Trial Swaps in a Minibinder for a GreA/GreB Family Elongation Factor

The target is a GreA/GreB family elongation factor from Savagea, and the sequence shown may be one domain of it.

Target sequence: MDRIIQLTKEGKRELENELLILENDILKKSQQKVKQARGFCDFSEDPVYAQYLEESFEVREKIEKLKALLTQIEVIEPTNDGIAQLGTYVDILEDGESEVETYQLVHSLEADIERNKLSVDSPLGQQLLGRRVGDVFVFYDNEFEVKEIRIKSKA

Starting minibinder sequence: SETRELFRMARRLLRRLMIAGPGSPEARTYAEEAERLFERLGEDRDSPEYRRFASAMRGIRDAIRRAR

Modelled complex:
Amino acid sequence: MDRIIQLTKEGKRELENELLILENDILKKSQQKVKQARGFCDFSEDPVYAQYLEESFEVREKIEKLKALLTQIEVIEPTNDGIAQLGTYVDILEDGESEVETYQLVHSLEADIERNKLSVDSPLGQQLLGRRVGDVFVFYDNEFEVKEIRIKSKA
Amino acid sequence: SETRELFRMARRLLRRLMIAGPGSPEARTYAEEAERLFERLGEDRDSPEYRRFASAMRGIRDAIRRAR
């Protein structure tokens, strides 16, 4: 029935923080807008009041969906077995370059290109899954080598 | 140097394309920006960095075309 979603510890924590913000800040602000519009405009057919009600309902829906999502989450710890897997950090070296690029393989819910968190469902993530140090692959006419696989970020 | 900065910028865009995939909504935007940077690299077209970038851009353009 319920699918288990495997995230890193950081990924789950970020979703929990999002829920706290929704419940303790955003929902309260949306409810305040409804309260102010009701007391000011003698509501029910007022389009501003109706809009704020809809916004408040949408925030509540988002909260319930996030709560449900969080019940499906299992925090994973990758195995230190030399295989690129969910949660591992993978260094790849493009042919002709001297510096590696580091990506952490993550579930699509945690993907963040700017933080080098790479979805396992992305084209590059699919190339890296299951690889070992020393593996060579071609991606968009460029050759890459897997140089290192770690279970912890550097530094 | 300005040339080194341009290669780094172009390479960053190329990686975003590789991660997002050729069928993604942002693929066209990334490809257009990368092409603009590519055109500014002019006289450095003999460098190994330029040749690798040009090869990757050809591969990505072909992949975007096929995804349509």

Every structure and every effect described here is computed, judged at the modelled binding interface rather than measured, so whether any of these designs really binds is unknown.

The first trial takes the starting design as the working design and makes one swap, Arg52→Leu, on the binder's helix 3. The predicted effect is negative, so the working design stays as it was. Arg52 hydrogen-bonds to the backbone of the target's Gly96, packs against that glycine and forms a salt bridge with the target's Glu97, all in a loop. Leu52 is not placed reliably enough for its contacts to be read. A likely reason for the loss is that leucine has no charge to offer an acidic residue.

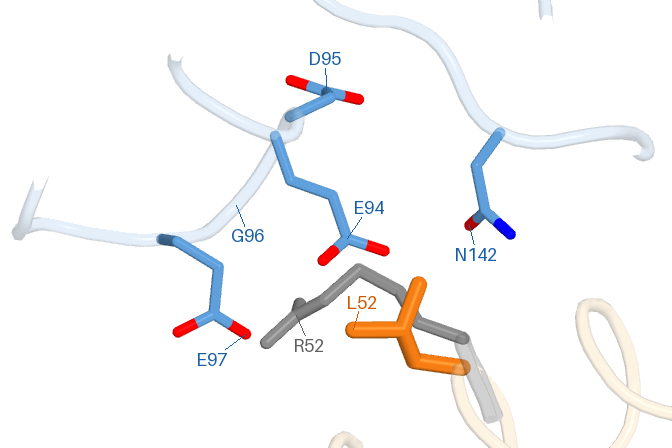
Arg52→Leu near the target's Glu94, Asp95, Gly96, Glu97 and Asn142, with the old side chain gray, the new one orange and the target blue; the variant is laid onto the earlier design's pose. Here and below, any dashes link polar atoms that lie close in one sampled model; the text goes by what most predictions agree on, which may be fewer bonds.

The second trial moves to helix 1 with Ile19→Gln + Ala20→Val. The predicted effect is positive, and the pair is carried into the working design. Ile19 packs on the target's Tyr103, Ile113 and Leu118; Gln19 keeps the last two and gives up Tyr103. Val20 makes only slight contact with Ile113 and Pro123, where Ala20 has no steady contact. Nearby, the backbones of the binder's Met18 and the target's Leu124 now hydrogen-bond. The two swaps came together, so neither can be credited alone.

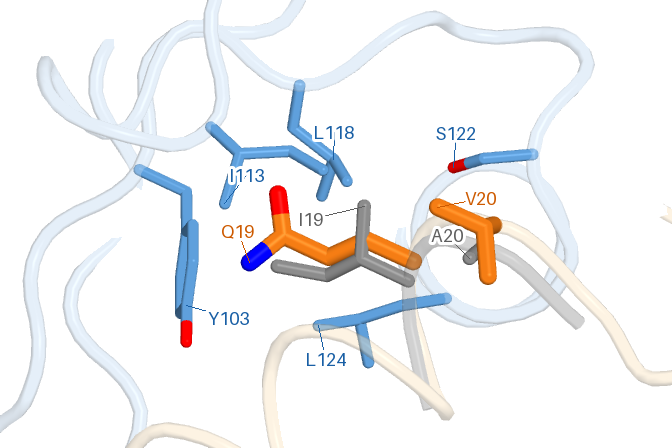
Ile19→Gln + Ala20→Val beside the target's Tyr103, Ile113, Leu118, Ser122 and Leu124.

Next comes Gln19→Leu, which returns a greasy side chain to position 19 while Val20 stays. The predicted effect is strongly negative, and Gln19 is kept. Gln19 packs on the target's Ile113 and Leu118, whereas the model gives Leu19 no dependable position. Since this swap stands alone, it suggests that a polar side chain suits the spot better than a purely nonpolar one, even with nonpolar neighbors.

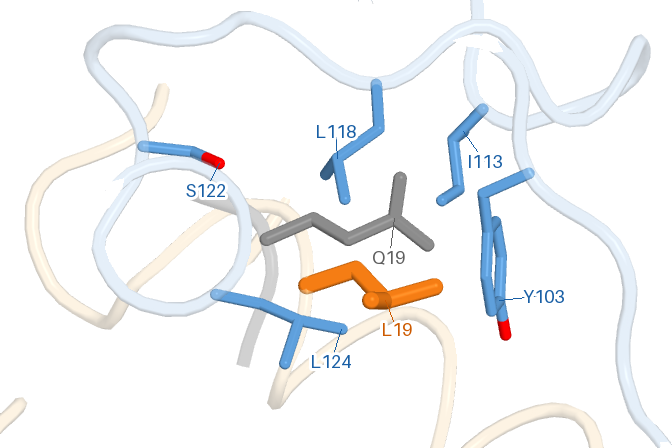
Gln19→Leu beside the target's Tyr103, Ile113, Leu118, Ser122 and Leu124.

Ile60→Met tests the far part of helix 3. The predicted effect is negative, and the working design keeps Ile60. That isoleucine packs on the target's Tyr140, a loop residue, while the placement of Met60 is too uncertain to interpret. Methionine is longer and more flexible than isoleucine, which may make it harder to settle against the tyrosine.

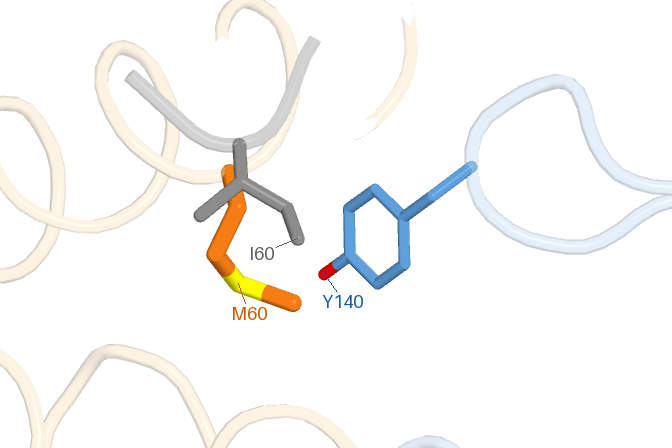
Ile60→Met next to the target's Tyr140.

One position earlier on the same helix, the trial is Gly59→Ala. The predicted effect is positive, and Ala59 joins the working design. Gly59 has only a marginal contact with the target's Tyr140; Ala59 packs on it. The added methyl group is small, but it probably gives the aromatic ring a little more nonpolar surface to rest against.

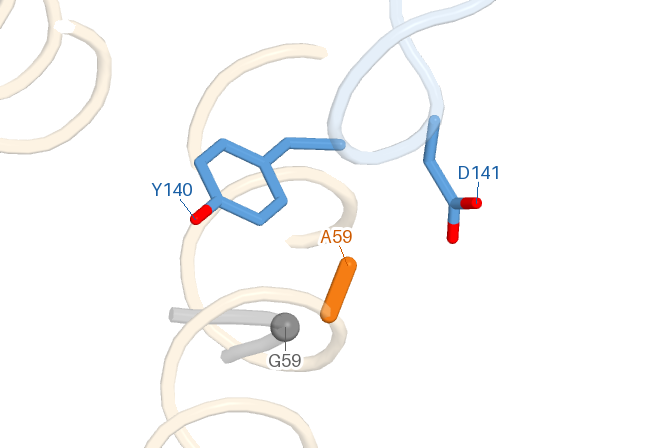
Gly59→Ala next to the target's Tyr140 and Asp141.

The following trial joins two helices: Arg16→Gln on helix 1 + Ser55→Asn on helix 3. The predicted effect is negative, and both original residues stay. Arg16 forms a salt bridge with the target's Glu114, which uncharged Gln16 cannot do, though Gln16 does pack on Ile113. Ser55 packs on the target's Asp141; Asn55 makes only fleeting contact with Asp141 and Tyr140. The lost charge pairing may contribute, but the trial does not separate the two swaps.

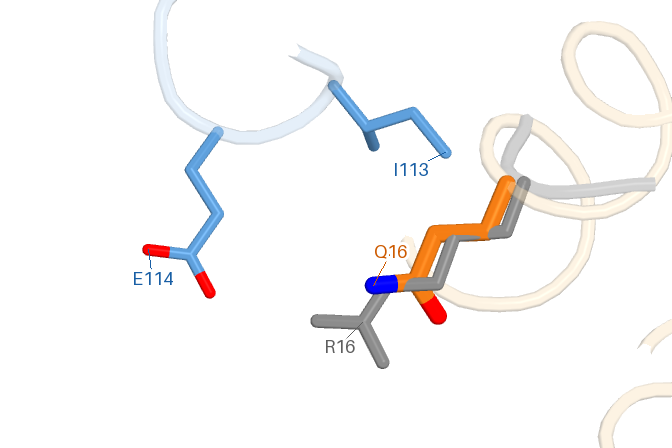
Arg16→Gln near the target's Ile113 and Glu114.

A three-part trial follows: Pro22→Asn in the loop after helix 1 + Ala56→Phe + Ala63→Phe, both on helix 3. The predicted effect is strongly negative, and none of the three is kept. The original residues touch the target only lightly, all three at Tyr140 and Ala56 also at Asn142. None of the replacements has a trustworthy position. Two large phenylalanines in place of small alanines may simply need more room than there is, but the share of each swap remains unknown.

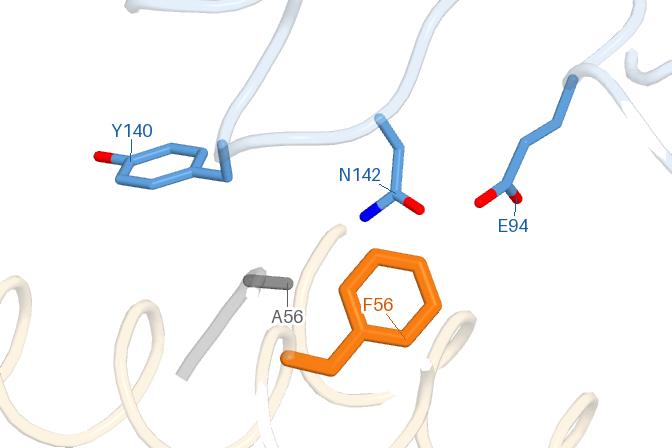
Ala56→Phe near the target's Glu94, Tyr140 and Asn142.

Arg52→Leu is then tried again, now on the improved working design. The predicted effect is strongly negative, and Arg52 remains. Here it packs on the target's Gly96 and pairs with Glu97, while its own backbone hydrogen-bonds to Asn142. Leu52 again lacks a reliable placement. The repeated loss, in a changed background, supports the inference that this acidic loop favors a positive charge at position 52.

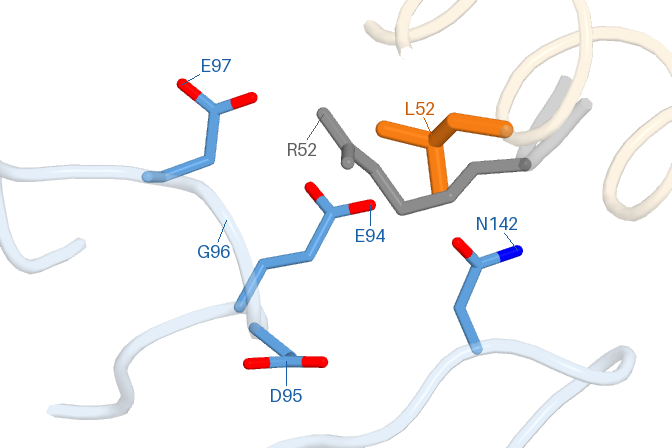
Arg52→Leu near the target's Glu94, Asp95, Gly96, Glu97 and Asn142, with the variant laid onto the earlier design's pose.

Arg15→Asn + Ala59→Val changes one residue on each of helices 1 and 3. The predicted effect is strongly negative, and the working design is unchanged. Arg15 forms salt bridges with the target's strand residues Glu94 and Glu101 and packs on Glu101 and Phe144; Ala59 packs on Tyr140. Neither newcomer is placed with confidence. Asparagine carries no charge to answer two glutamates, a plausible part of the loss, though the bulkier Val59 could also share in it.

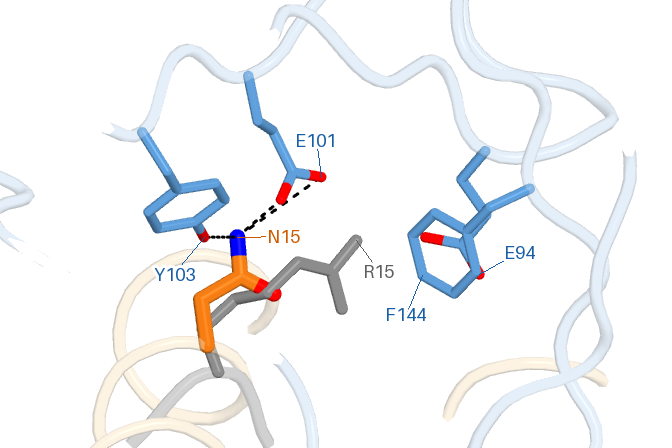
Arg15→Asn near the target's Glu94, Glu101, Tyr103 and Phe144.

Ala56→Ser makes a small change on helix 3. The predicted effect is positive, and Ser56 enters the working design. Where Ala56 only grazes the target's Tyr140 and Asn142, the serine side chain hydrogen-bonds to the backbone of Tyr140 and to Asn142. Elsewhere, Arg11 pairs with Glu101 instead of Glu97, Gln19 regains packing on Tyr103, and the backbone bond between Met18 and the target's Leu124 is lost. The likeliest benefit is a hydroxyl group that adds polar contacts at almost no cost in size.

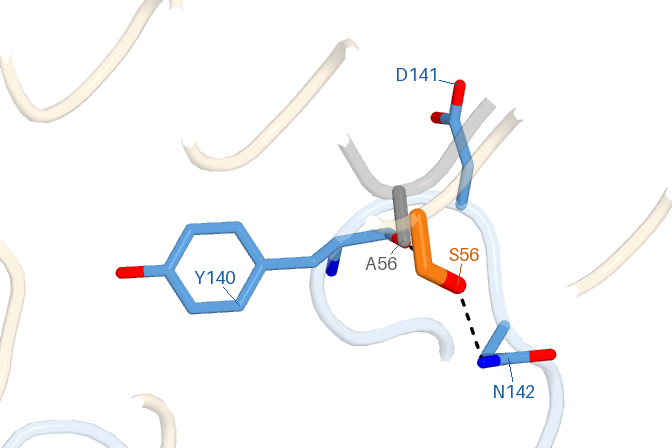
Ala56→Ser near the target's Tyr140, Asp141 and Asn142.

The next trial combines Arg16→Val on helix 1 + Glu49→Arg + Met57→Tyr on helix 3. The predicted effect is strongly positive, and all three are carried forward. Val16 keeps the packing on the target's Ile113 but gives up the salt bridge with Glu114. Glu49 sits close to the target's Glu97, like charge facing like; Arg49 forms a salt bridge with it instead. Position 57 has no steady target contact before or after. Arg11 regains its pairing with Glu97 but loses Glu94, Gln19 loses Tyr103, and Arg12 gains hydrogen bonds to the backbone of Ile113 and to Asn116. Turning repulsion into attraction at position 49 is an appealing explanation, but this trial cannot isolate it.

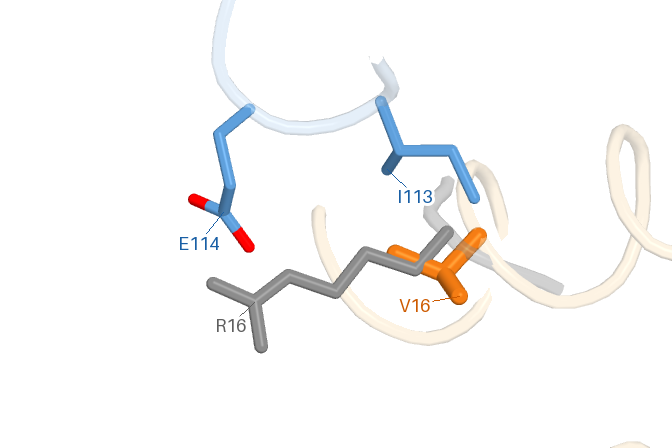
Arg16→Val near the target's Ile113 and Glu114.

Arg11→Gln + Arg15→Tyr + Arg49→Tyr removes three positive charges at once. The predicted effect is strongly negative, and the three arginines stay. Arg11 pairs with the target's Glu97 and Glu99, Arg15 with Glu94 and Glu101, and Arg49 with Glu97; Arg15 also packs on Glu101 and Phe144. No replacement has a position that can be trusted. Losing so much positive charge opposite a cluster of glutamates probably explains much of the fall, though not which arginine matters most.

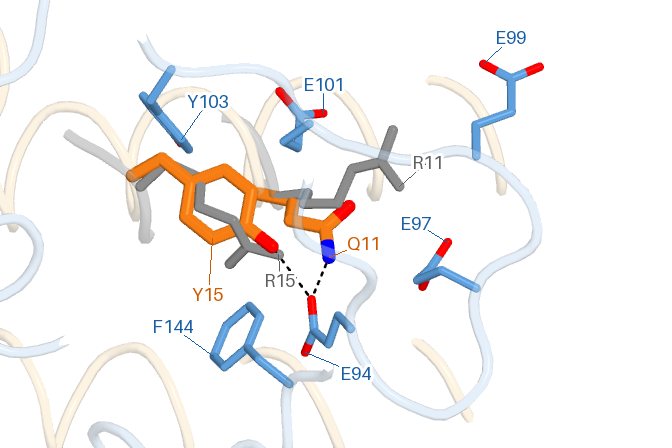
Arg11→Gln + Arg15→Tyr near the target's Glu94, Glu97, Glu99, Glu101, Tyr103 and Phe144.

Pro22→Phe returns to the loop, this time alone. The predicted effect is strongly negative, and Pro22 is kept. Pro22 has slight contact with the target's Tyr140, while Phe22 packs on both Tyr140 and Pro123. Meanwhile Met18 loses its packing on Tyr140, and Arg52 loses hydrogen bonds to the backbones of Asp95 and Gly96. The large ring may gain its own contacts at its neighbors' expense.

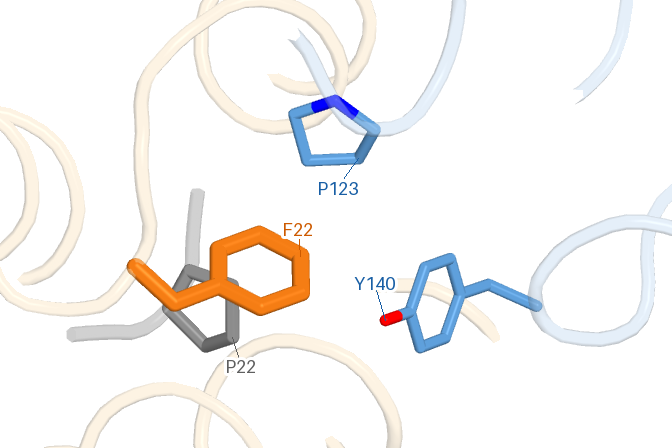
Pro22→Phe near the target's Pro123 and Tyr140.

Arg49→Asn tests position 49 by itself. The predicted effect is strongly negative, and Arg49 stays. Its salt bridge with the target's Glu97 disappears, and Asn49 has no steady contact. Arg11 and Arg52 each gain a pairing with Glu94, but Arg52 loses its contacts with Gly96, and Phe53 no longer packs on Glu97. Removing the charge alone is costly in the prediction, which suggests that Arg49 matters to the working design.

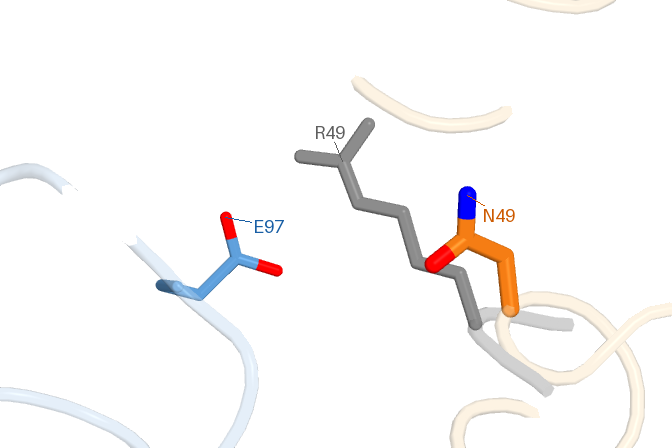
Arg49→Asn near the target's Glu97.

Val16→Ile + Ser55→Tyr enlarges a side chain on each of two helices. The predicted effect is strongly negative, and neither swap is kept. Val16 and Ile16 both pack on the target's Ile113, so that contact explains nothing. Ser55 hydrogen-bonds to Asp141, whereas Tyr55 only skims Asp141 and Tyr140. Arg11 exchanges Glu97 for Glu94, while Arg12 loses Asn116 and Arg52 loses its bond to the Gly96 backbone. Tyrosine's bulk may be a poor match for serine's place, but the two swaps remain entangled.

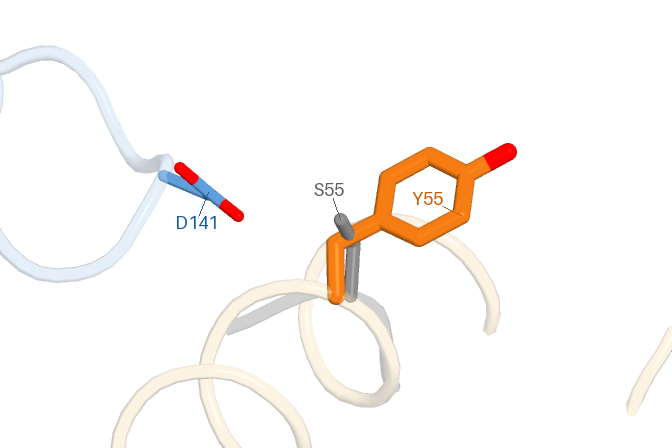
Ser55→Tyr near the target's Asp141.

Arg15→Asp + Pro22→Glu + Ser56→Thr changes helix 1, the loop and helix 3 together. The predicted effect is strongly negative, and the working design stands. At stake are Arg15's salt bridges with the target's Glu94 and Glu101, Pro22's light touch on Tyr140, and Ser56's hydrogen bonds to the Tyr140 backbone and Asn142. None of the new residues is placed dependably. An aspartate facing two glutamates should be repelled, a probable contributor, but the trial does not divide the blame.

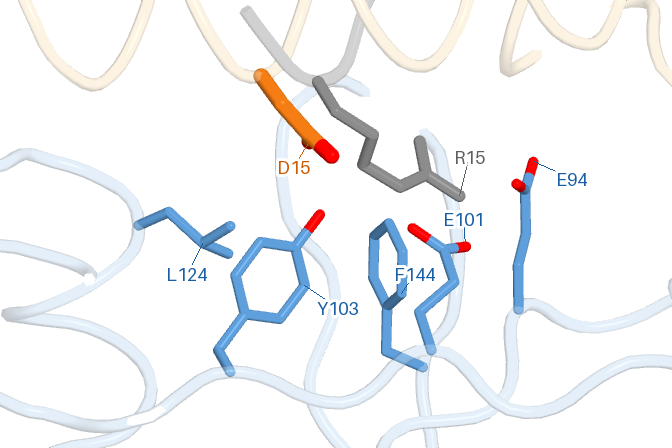
Arg15→Asp near the target's Glu94, Glu101, Tyr103, Leu124 and Phe144, with the variant laid onto the earlier design's pose.

Ile60→Leu swaps one nonpolar residue for another of the same size. The predicted effect is strongly negative, and Ile60 is retained. Both side chains pack on the target's Tyr140, so the direct contact does not account for the result. Arg11 trades Glu97 for Glu94, and Arg52 loses its contacts with Gly96. Leucine branches at a different point from isoleucine, and that difference in shape may matter here.

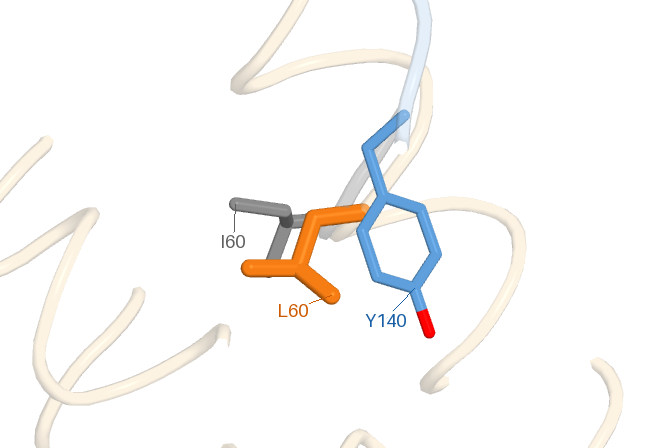
Ile60→Leu next to the target's Tyr140.

Phe53→Tyr adds a hydroxyl group to an aromatic residue on helix 3. The predicted effect is neutral, and the working design keeps Phe53. Phe53 packs on the target's Glu97, while Tyr53 hydrogen-bonds to it. The new polar contact may roughly offset the packing it replaces.

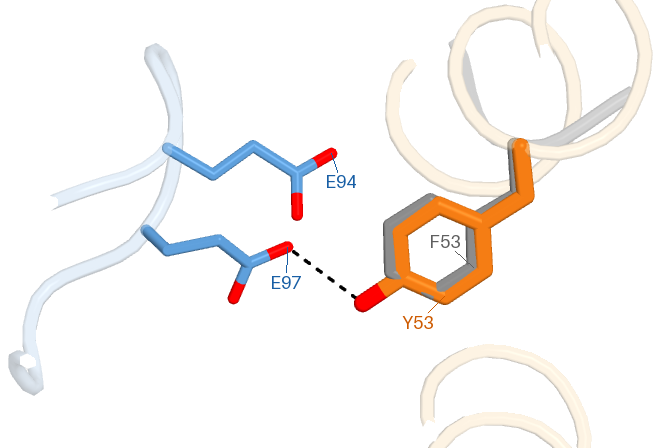
Phe53→Tyr near the target's Glu94 and Glu97.

That was the last trial, and the best design overall is the one reached with Arg16→Val + Glu49→Arg + Met57→Tyr, which also carries Gln19, Val20, Ser56 and Ala59. Its predicted gain over the starting design is large, and its interface is modelled with confidence.

Final minibinder sequence: SETRELFRMARRLLRVLMQVGPGSPEARTYAEEAERLFERLGEDRDSPRYRRFASSYRAIRDAIRRAR

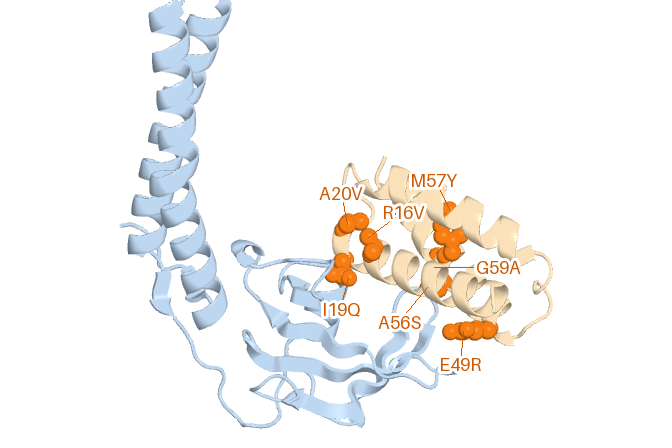
The whole final complex, with the target pale blue, the binder pale orange and the side chains that differ from the start shown as orange spheres.

What this target wants, as far as the predictions go, is first of all positive charge opposite its glutamates at 94, 97, 99 and 101. Arginines at binder positions 11, 15, 49 and 52 supply it. The case is clearest at 49 and 52, where single swaps to uncharged residues lose; 11 and 15 were changed only in company, so their separate worth is less certain.

Around the target's Tyr140, the predictions favor small, well-fitted side chains on helix 3: alanine over glycine at 59, serine over alanine at 56, and isoleucine over methionine or leucine at 60. Serine at 55 also looks suitable, though its replacements were always tested alongside other swaps. Position 53 accepts either phenylalanine or tyrosine. On helix 1, glutamine is favored over leucine at 19, and valine at 16 belongs to the best design without having been tested alone. Met18, never varied, packs on Phe139, Tyr140 and Phe144 and is reasonable to keep.

The things to avoid are uncharged or acidic residues where the arginines meet the glutamates, and a bulky phenylalanine at loop position 22. Large side chains at 55 and 56 also look risky, with the doubt that they were only tried in combination. A new contact is not enough in itself: Phe22 gains packing and still loses, so a swap is best judged by what it does to its neighbors too.